Q: The target is an acylphosphatase from Micrococcaceae, possibly a single domain of it: MSAEHHTHDTGGQQTDAAVTAAEAMAHGMVQGVGFRYRTRERAEALGVEGSAVNLPDGSVCVTVQGSADAVAALIDWLRSPRTPGRVERLDVRQIEVRGDRGGFEVG

The starting binder is an antibody Fv: VH: QVQLQQPGAELVKPGASVKMSCKASGYIFIFSYMTWVKQRPGQGLEWIGDIDPSSGYTNYNEKFKSKATLTVDTSSSTAYMQLRSLTSEDSAVYYCARDSFGYYSDAYALAYWGQGTSVTVSS VL: DIVLTQSPVSLAVSLGQRATISCRASESIDDIDYDYLYWYQQKPGQAPKLLIYRTSNLASGIPARFSGSGSRTDFTLTIHPVEADDVATYYCQQIEGAITTFGGGTKLEIK

A model of the two together, with the target as the first chain:
């Protein structure tokens, strides 16, 4: 059977690619190790927009928006042992899609 | 179904370079890292490095950093490894391998392997 | 880099008995929910084949007589009962901080 089994009609405005957005809060050795910059590189290559922002508690707040497959691929990478440093916990939640994102920012 | 096609053999001269391919099919090429592994006759597996095809970003085993160069051509879904300044120590089988495919996958295992390219360095 | 030391280097086991292969890491393998420790089987002339992922999860198509366990620095692959088809070399592998290492291998033979 193909990869797609069901699609849900959200009832709202839809694009040609099913667009989703998520927030991934990364905890661990994630600041000062190149994590935000590698996240941007991968996000840009996958066509994912959003941000990676250092927080005062040492975590990085990553927001991602794009096609379901691209967002999933980026989140998989954030969870993986392939990131710089060491992600000890990744808290992921779905967030609302925003029309005003335009690329991937680091802060 | 995932397939990684590698040429079977390369016979090369000492001091030369060789560039070998790993042609991928059956998945979205830029979504998974490609890993390269060396195995000398009768010896164990050595990690050479890997490459993120989405960006070209590479990680190398320090032992191989001056020996190997990893690249990709995303338009042909092909990964390459170039070995330079060949010596008899470079005679080995070289495998490409990639991760489990799928989003939200947390396996990160080398589940798919090419059959290897046997490099023989001889005068 | 994390060094993986396998023991024994080789072992001979009677058909139907238990084979136990150890993989010890030079540093604790810590991560989110898992120790990223893997086991591969390799028969002569073939590419490695994934057996166990993330310490204890059986890869697709692998018989249940293979099992993995362990945590932090000490990991074990168990084969019970051993069958003739299990003659091979077994490797552990880990990845942390984008660096991959393999154990030195353990050769299993039938007695």

Where do they meet?

A: On a helical surface that includes the target's Arg38, Arg42, Leu46, Ala73 and Trp77, and a loop carrying Pro81, Arg82 and Arg86. Numbering is sequential along each chain, and residues without a VH or VL label belong to the target. All structures and binding outcomes here are computer predictions, not measurements. Each design adds substitutions to the template, the best sequence so far.

Q: Say we introduce VH p.Ser55Glu and p.Tyr108Arg. The serine grazes Arg38 and Glu41; the tyrosine hydrogen-bonds to the Asp76 backbone and rests on Ser80 and Pro81. Predicted gain, loss or no real change?

A: Loss, and no reliable pose emerges. Removing the ring from Pro81 or putting an acid near Glu41 could be responsible.

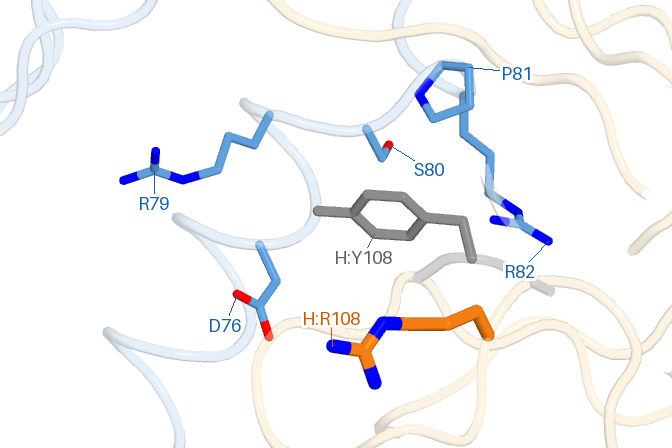
VH p.Tyr108Arg near Asp76, Ser80 and Pro81, with the old side chain gray, the new one orange and target residues blue. Each close-up shows one of several predicted models, with close polar atoms joined by dashes; the text counts only contacts that most of the models share.

Q: VH Tyr57 lies against Arg38, and VH Asp99 forms a salt bridge with Arg82. Where do p.Tyr57Asp and p.Asp99Gln land relative to the template?

A: Below it, with no dependable predicted pose. Glutamine cannot balance arginine's charge, and aspartate lacks the ring's surface, so either may hurt.

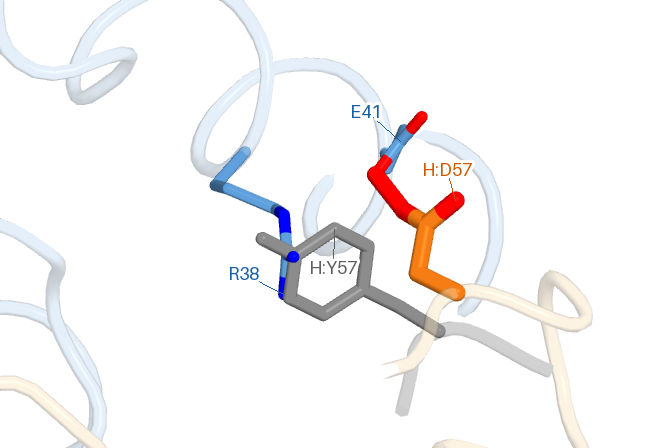
VH p.Tyr57Asp beside Arg38 and Glu41.

Q: VL Asp31 brushes Pro81 and Val87, while VL Glu96 pairs with Arg86. Do p.Asp31Leu and p.Glu96Lys weaken or strengthen the modelled grip?

A: They strengthen it, and both enter the template. The binder shifts, with leucine against Pro81 and lysine along Arg86. A nonpolar side chain plausibly suits proline, but the contacts do not explain why trading a salt bridge for like charges is tolerated.

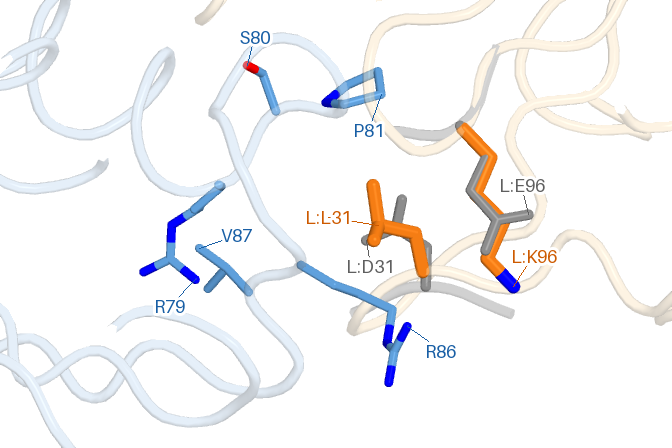
VL p.Asp31Leu and p.Glu96Lys around Pro81, Arg86 and Val87.

Q: Tell me what VH p.Ser55Ile and p.Tyr103Leu do to predicted affinity. The serine now contacts Glu41, and the tyrosine just reaches Ala73.

A: They raise it greatly, and both are kept. Isoleucine lies on Glu41 and leucine on Ala72. As the pose moves, VH Ile30 gains Leu46 and VH Phe31 gains Asp69 and Ala70. Closer nonpolar packing on the helices may outweigh the lost contacts, which include the salt bridge from VH Asp52 to Arg38.

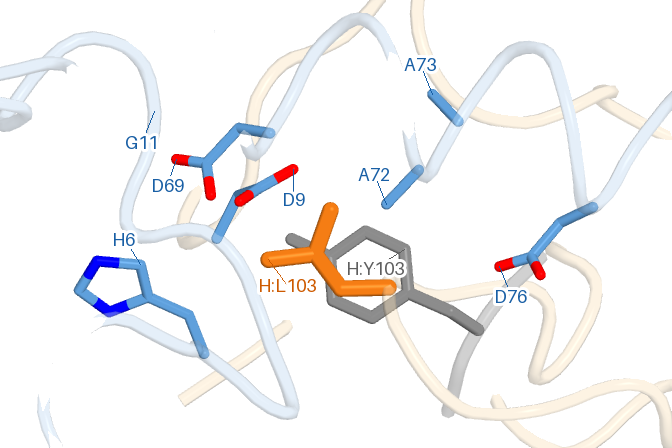
VH p.Tyr103Leu near Asp69, Ala72 and Ala73.

Q: VH Gly26 skims Gly11, and VH Ser54 hydrogen-bonds to Arg42. With p.Gly26His and p.Ser54Met, is a gain or a loss expected?

A: A loss. Histidine finds no lasting partner. Methionine covers Arg42, Ala45 and Leu46, but VH Ile30 and Phe31 leave Leu46, and the latter loses its backbone hydrogen bond to Arg42. The longer side chain may crowd out its neighbours.

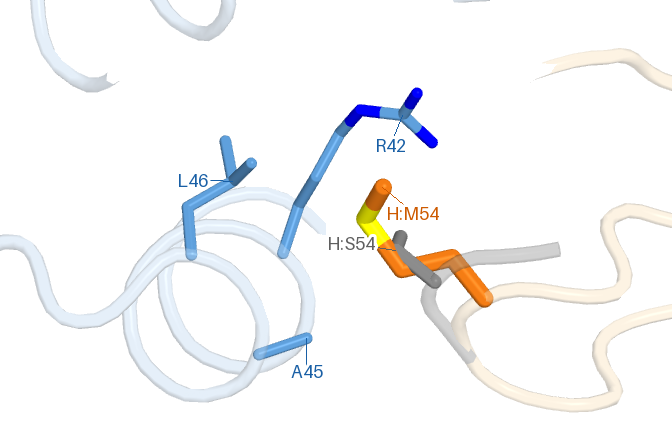
VH p.Ser54Met against Arg42, Ala45 and Leu46.

Q: Where does VH p.Ser54Val land, together with p.Gly102Phe? The serine bonds to Arg42, and the glycine lightly touches Asp76.

A: Far below the template in the predictions. Valine meets Ala45 and phenylalanine Ala73, but the binder moves and again surrenders Leu46 and the backbone bond to Arg42. Added bulk at either position could be prying it away.

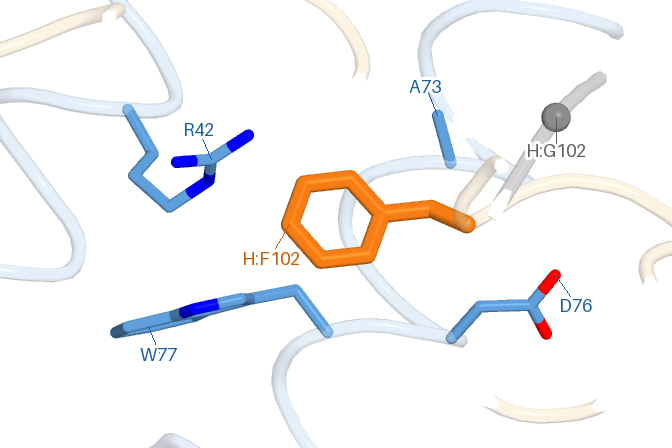
VH p.Gly102Phe near Ala73, Asp76 and Trp77.

Q: VH Phe101 sits on Ala73 and Asp76, whereas VH Tyr104 has no persistent contact. Do p.Phe101Ser and p.Tyr104Thr loosen or tighten the predicted grip?

A: Neither, so the template stays. The pose shifts, serine has no regular partner, and threonine only grazes Asp76. Both rings appear dispensable.

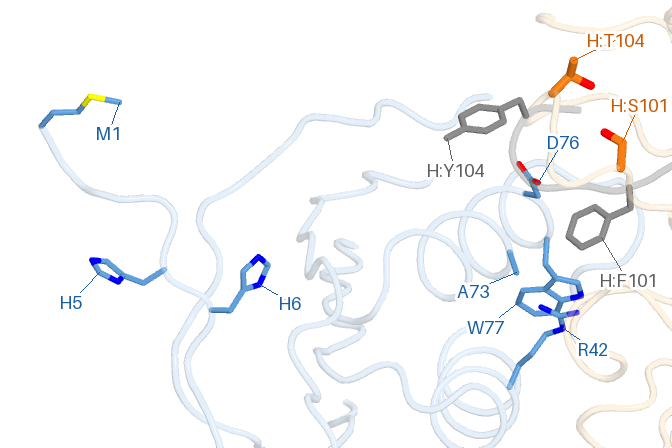
VH p.Phe101Ser and p.Tyr104Thr with Ala73, Asp76 and Trp77.

Q: What do VH p.Tyr57His and VL p.Asp33Gly do to computed affinity? The tyrosine stacks against and hydrogen-bonds to Arg38; the aspartate brushes Glu88 and Arg89.

A: They lower it. Histidine still lies on Arg38, without the hydrogen bond, and glycine makes no stable contact. The binder shifts, and the cost may come from the missing bond or a floppier CDR-L1.

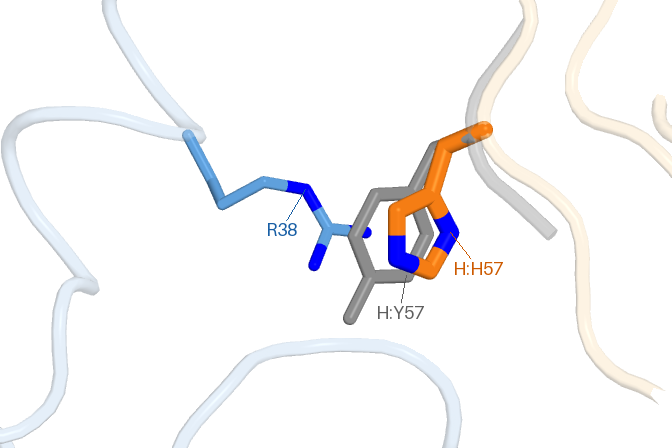
VH p.Tyr57His beside Arg38.

Q: VH Asp50 forms a salt bridge with Arg82, and VH Asp52 another with Arg42. Say we introduce p.Asp50Tyr and p.Asp52Ser. Gain or loss?

A: A large predicted loss, with no trustworthy pose. Two arginines lose an acidic partner at once, which is the likely cause, although tyrosine may also be too bulky.

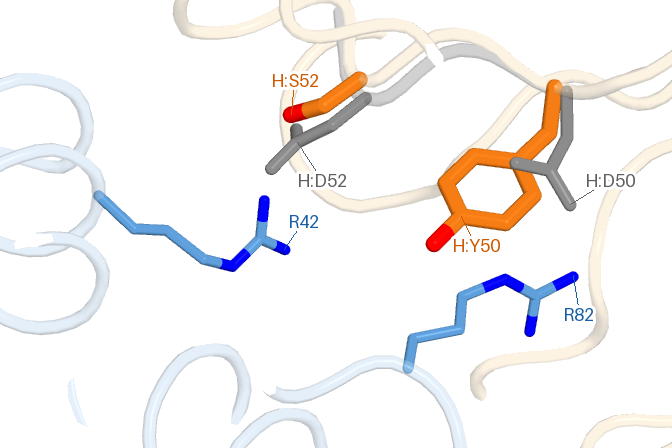
VH p.Asp50Tyr and p.Asp52Ser with Arg42 and Arg82.

Q: VH Tyr33 hydrogen-bonds to Trp77 and nestles against it and Arg82. VH Ser105 only skims Asp76. Where do p.Tyr33Ser and p.Ser105Gly fall?

A: Far below the template, and the predicted pose is unresolved. Serine is probably too short to replace the ring, though glycine could also unsettle CDR-H3.

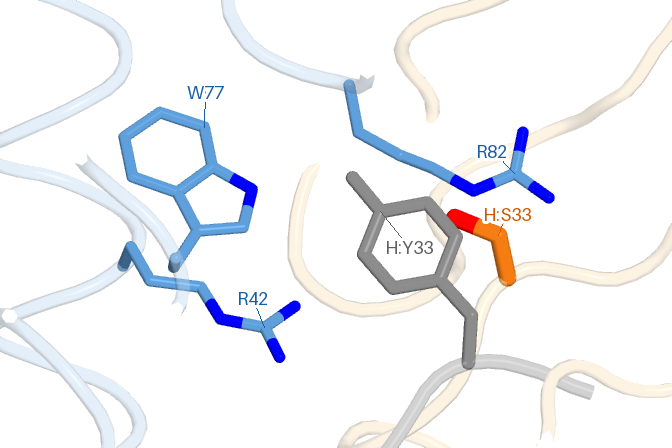
VH p.Tyr33Ser near Arg42, Trp77 and Arg82.

Q: VH Ile28 grazes Gly12. VL Tyr36 hydrogen-bonds to the Arg79 backbone and leans on Pro81. Do VH p.Ile28Thr and VL p.Tyr36Arg weaken or strengthen the modelled grip?

A: They strengthen it, and both join the template. Arginine reproduces both tyrosine contacts, threonine has no consistent partner, and VH Ser54 loses its bond to Arg42 as the pose adjusts. These contacts offer no clear reason for the gain.

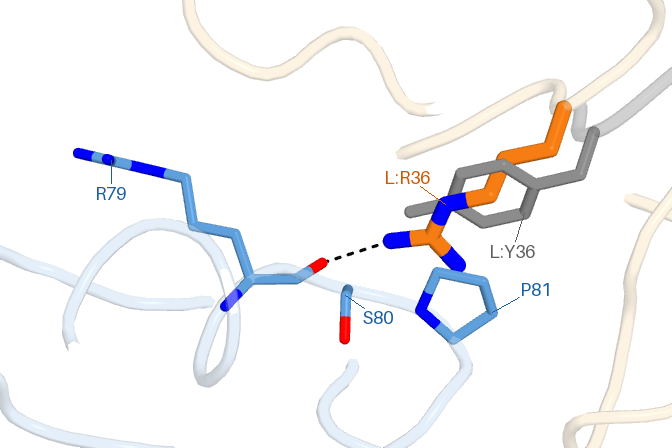
VL p.Tyr36Arg along Arg79, Ser80 and Pro81.

Q: VH Phe31 spans Leu46, Asp69, Ala70 and Ala73, its backbone bonded to Arg42. VH Phe101 covers Ala72, Ala73 and Asp76. What do p.Phe31Ile and p.Phe101Met do to predicted affinity?

A: They lower it sharply. Isoleucine keeps the backbone bond but otherwise reaches only Ala73, and methionine hardly touches Asp76. Since VH Phe101 seemed dispensable earlier, the broad ring of VH Phe31 is probably the greater loss.

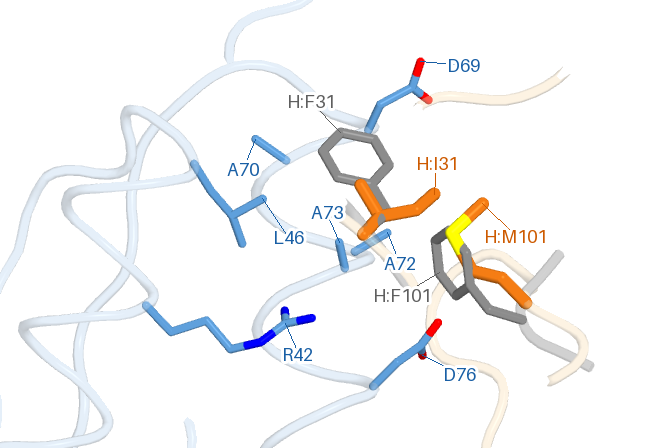
VH p.Phe31Ile and p.Phe101Met among Arg42, Leu46, Ala70, Ala73 and Asp76.

Q: Say we combine VH p.Tyr57His and p.Phe101Ser, replacing the ring bonded to Arg38 and the one over Ala72, Ala73 and Asp76. Gain, loss or no real change?

A: No real change is predicted, and neither is adopted. Histidine both contacts and hydrogen-bonds to Arg38 this time, while serine just reaches Asp76. Histidine can apparently stand in for tyrosine, which casts some suspicion on VL p.Asp33Gly in the earlier pairing.

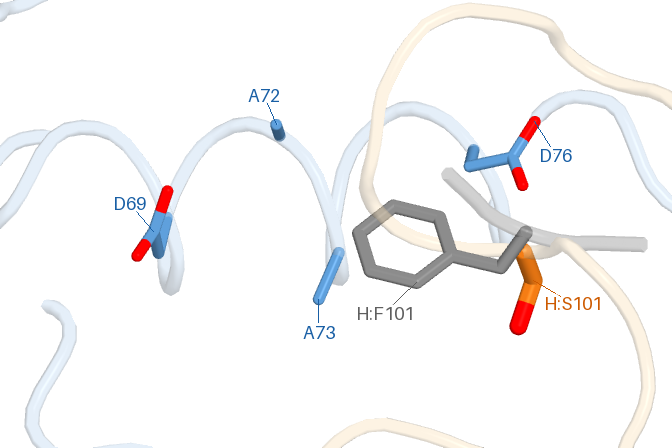
VH p.Phe101Ser near Ala72, Ala73 and Asp76.

Q: Where does VH p.Tyr57His, at Arg38, land when paired with p.Asp99Gly, at the salt bridge to Arg82?

A: Far below the template, by prediction. Glycine has no firm contact, the binder moves, and histidine only brushes Arg38. Histidine was just tolerated on this template, so losing the aspartate is the likelier cause.

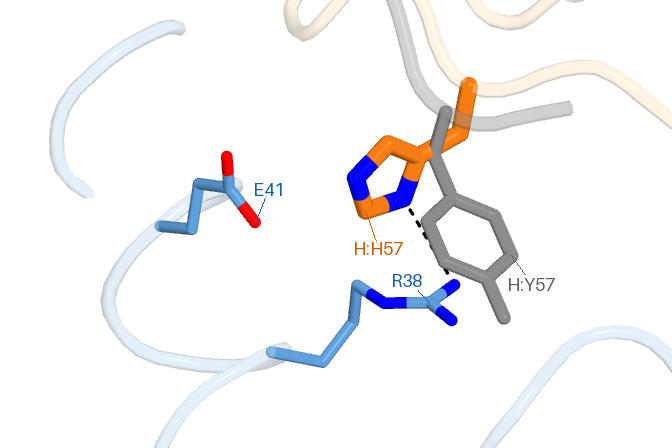
VH p.Tyr57His with Arg38 and Glu41.

Q: VH Asp50 pairs with Arg82, and VH Ser54 lightly touches Arg42, Ala45 and Leu46. Do p.Asp50Asn and p.Ser54Arg loosen or tighten the expected grip?

A: They loosen it greatly, leaving no credible pose. Asparagine keeps the shape but drops the charge, and arginine brings bulk and positive charge near Arg42. Either could be enough.

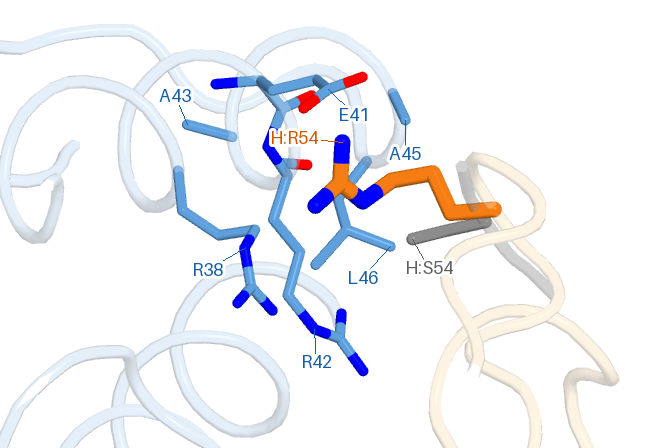
VH p.Ser54Arg near Arg42, Ala45 and Leu46.

Q: Tell me what VH p.Tyr33Trp and p.Ser54Phe do to modelled affinity. The tyrosine engages Trp77 and Arg82; the serine skims Arg42, Ala45 and Leu46.

A: They lower it steeply. Tryptophan keeps Arg82 but loses Trp77, hydrogen bond included. Phenylalanine takes Leu46, which VH Ile30 and Phe31 lose in the shifted pose. Both new rings may be too large.

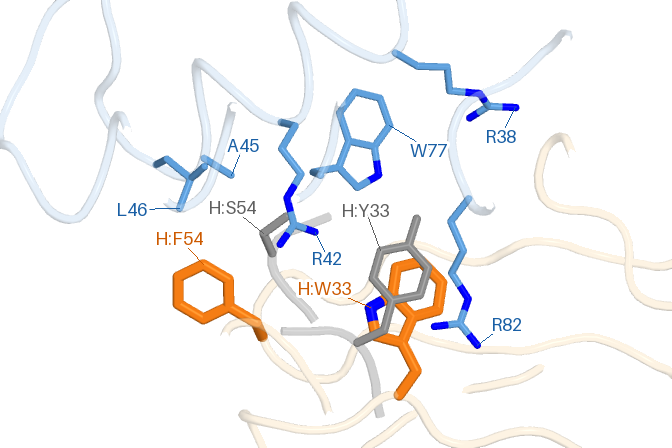
VH p.Tyr33Trp and p.Ser54Phe with Arg42, Leu46, Trp77 and Arg82.

Q: VH Asp50 and Asp99 both form salt bridges with Arg82. Say we introduce p.Asp50Glu and p.Asp99Lys. Gain or loss?

A: A large predicted loss, without a convincing pose. Lysine probably repels Arg82. Glutamate preserves the charge, but this pairing cannot show whether its extra length fits.

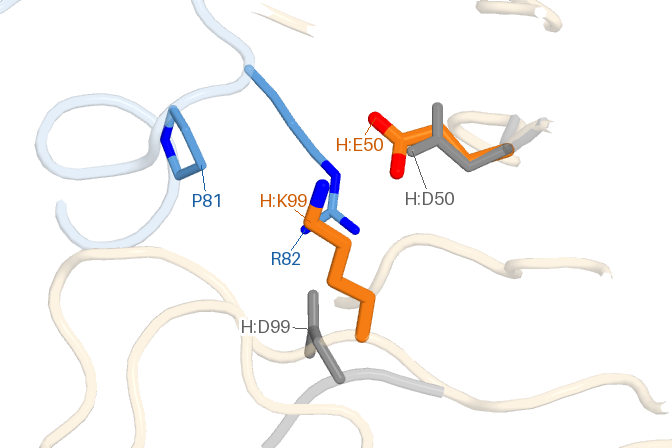
VH p.Asp50Glu and p.Asp99Lys beside Pro81 and Arg82.

Q: Which design is best overall?

A: The one carrying VH p.Ile28Thr, p.Ser55Ile and p.Tyr103Leu with VL p.Asp31Leu, p.Tyr36Arg and p.Glu96Lys. It is predicted to bind far better than the start, with a confidently modelled interface. Its sequence is: VH: QVQLQQPGAELVKPGASVKMSCKASGYTFIFSYMTWVKQRPGQGLEWIGDIDPSIGYTNYNEKFKSKATLTVDTSSSTAYMQLRSLTSEDSAVYYCARDSFGLYSDAYALAYWGQGTSVTVSS VL: DIVLTQSPVSLAVSLGQRATISCRASESIDLIDYDRLYWYQQKPGQAPKLLIYRTSNLASGIPARFSGSGSRTDFTLTIHPVEADDVATYYCQQIKGAITTFGGGTKLEIK

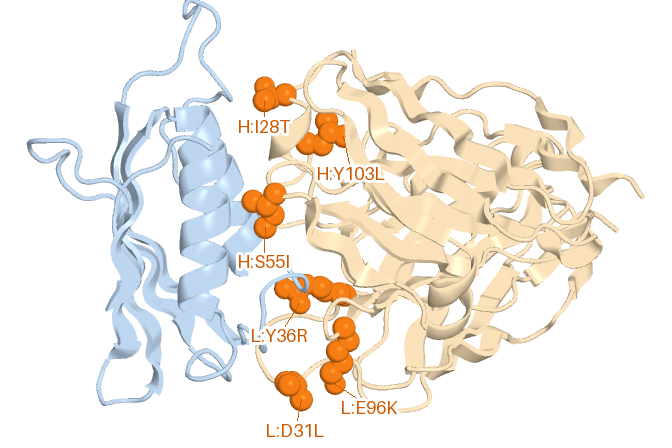
The whole final complex, with the target pale blue, the binder pale orange and side chains that differ from the start as orange spheres.

Q: What does this target want from a binder?

A: The predictions favor acids facing its arginines: VH Asp50 and Asp99 at Arg82, and VH Asp52 at Arg42. They favor tyrosine at VH 33 against Trp77, phenylalanine at VH 31 across Leu46 and the helical alanines, and a hydrogen-bonding ring at VH 57 for Arg38. Around Pro81, they keep VH Tyr108 and VL Ile95, with VL Arg36 and Ala98 bonding to the target's backbone. Aliphatic side chains at VH 55, VH 103 and VL 31 accompany gains, while VH 101 and 104 seem forgiving.

They disfavor removing the acids around Arg82, resizing the rings at VH 31 and 33, and enlarging VH Ser54, where added bulk tends to coincide with its neighbours losing Leu46. Because the substitutions come in pairs, each preference for a single position remains an inference.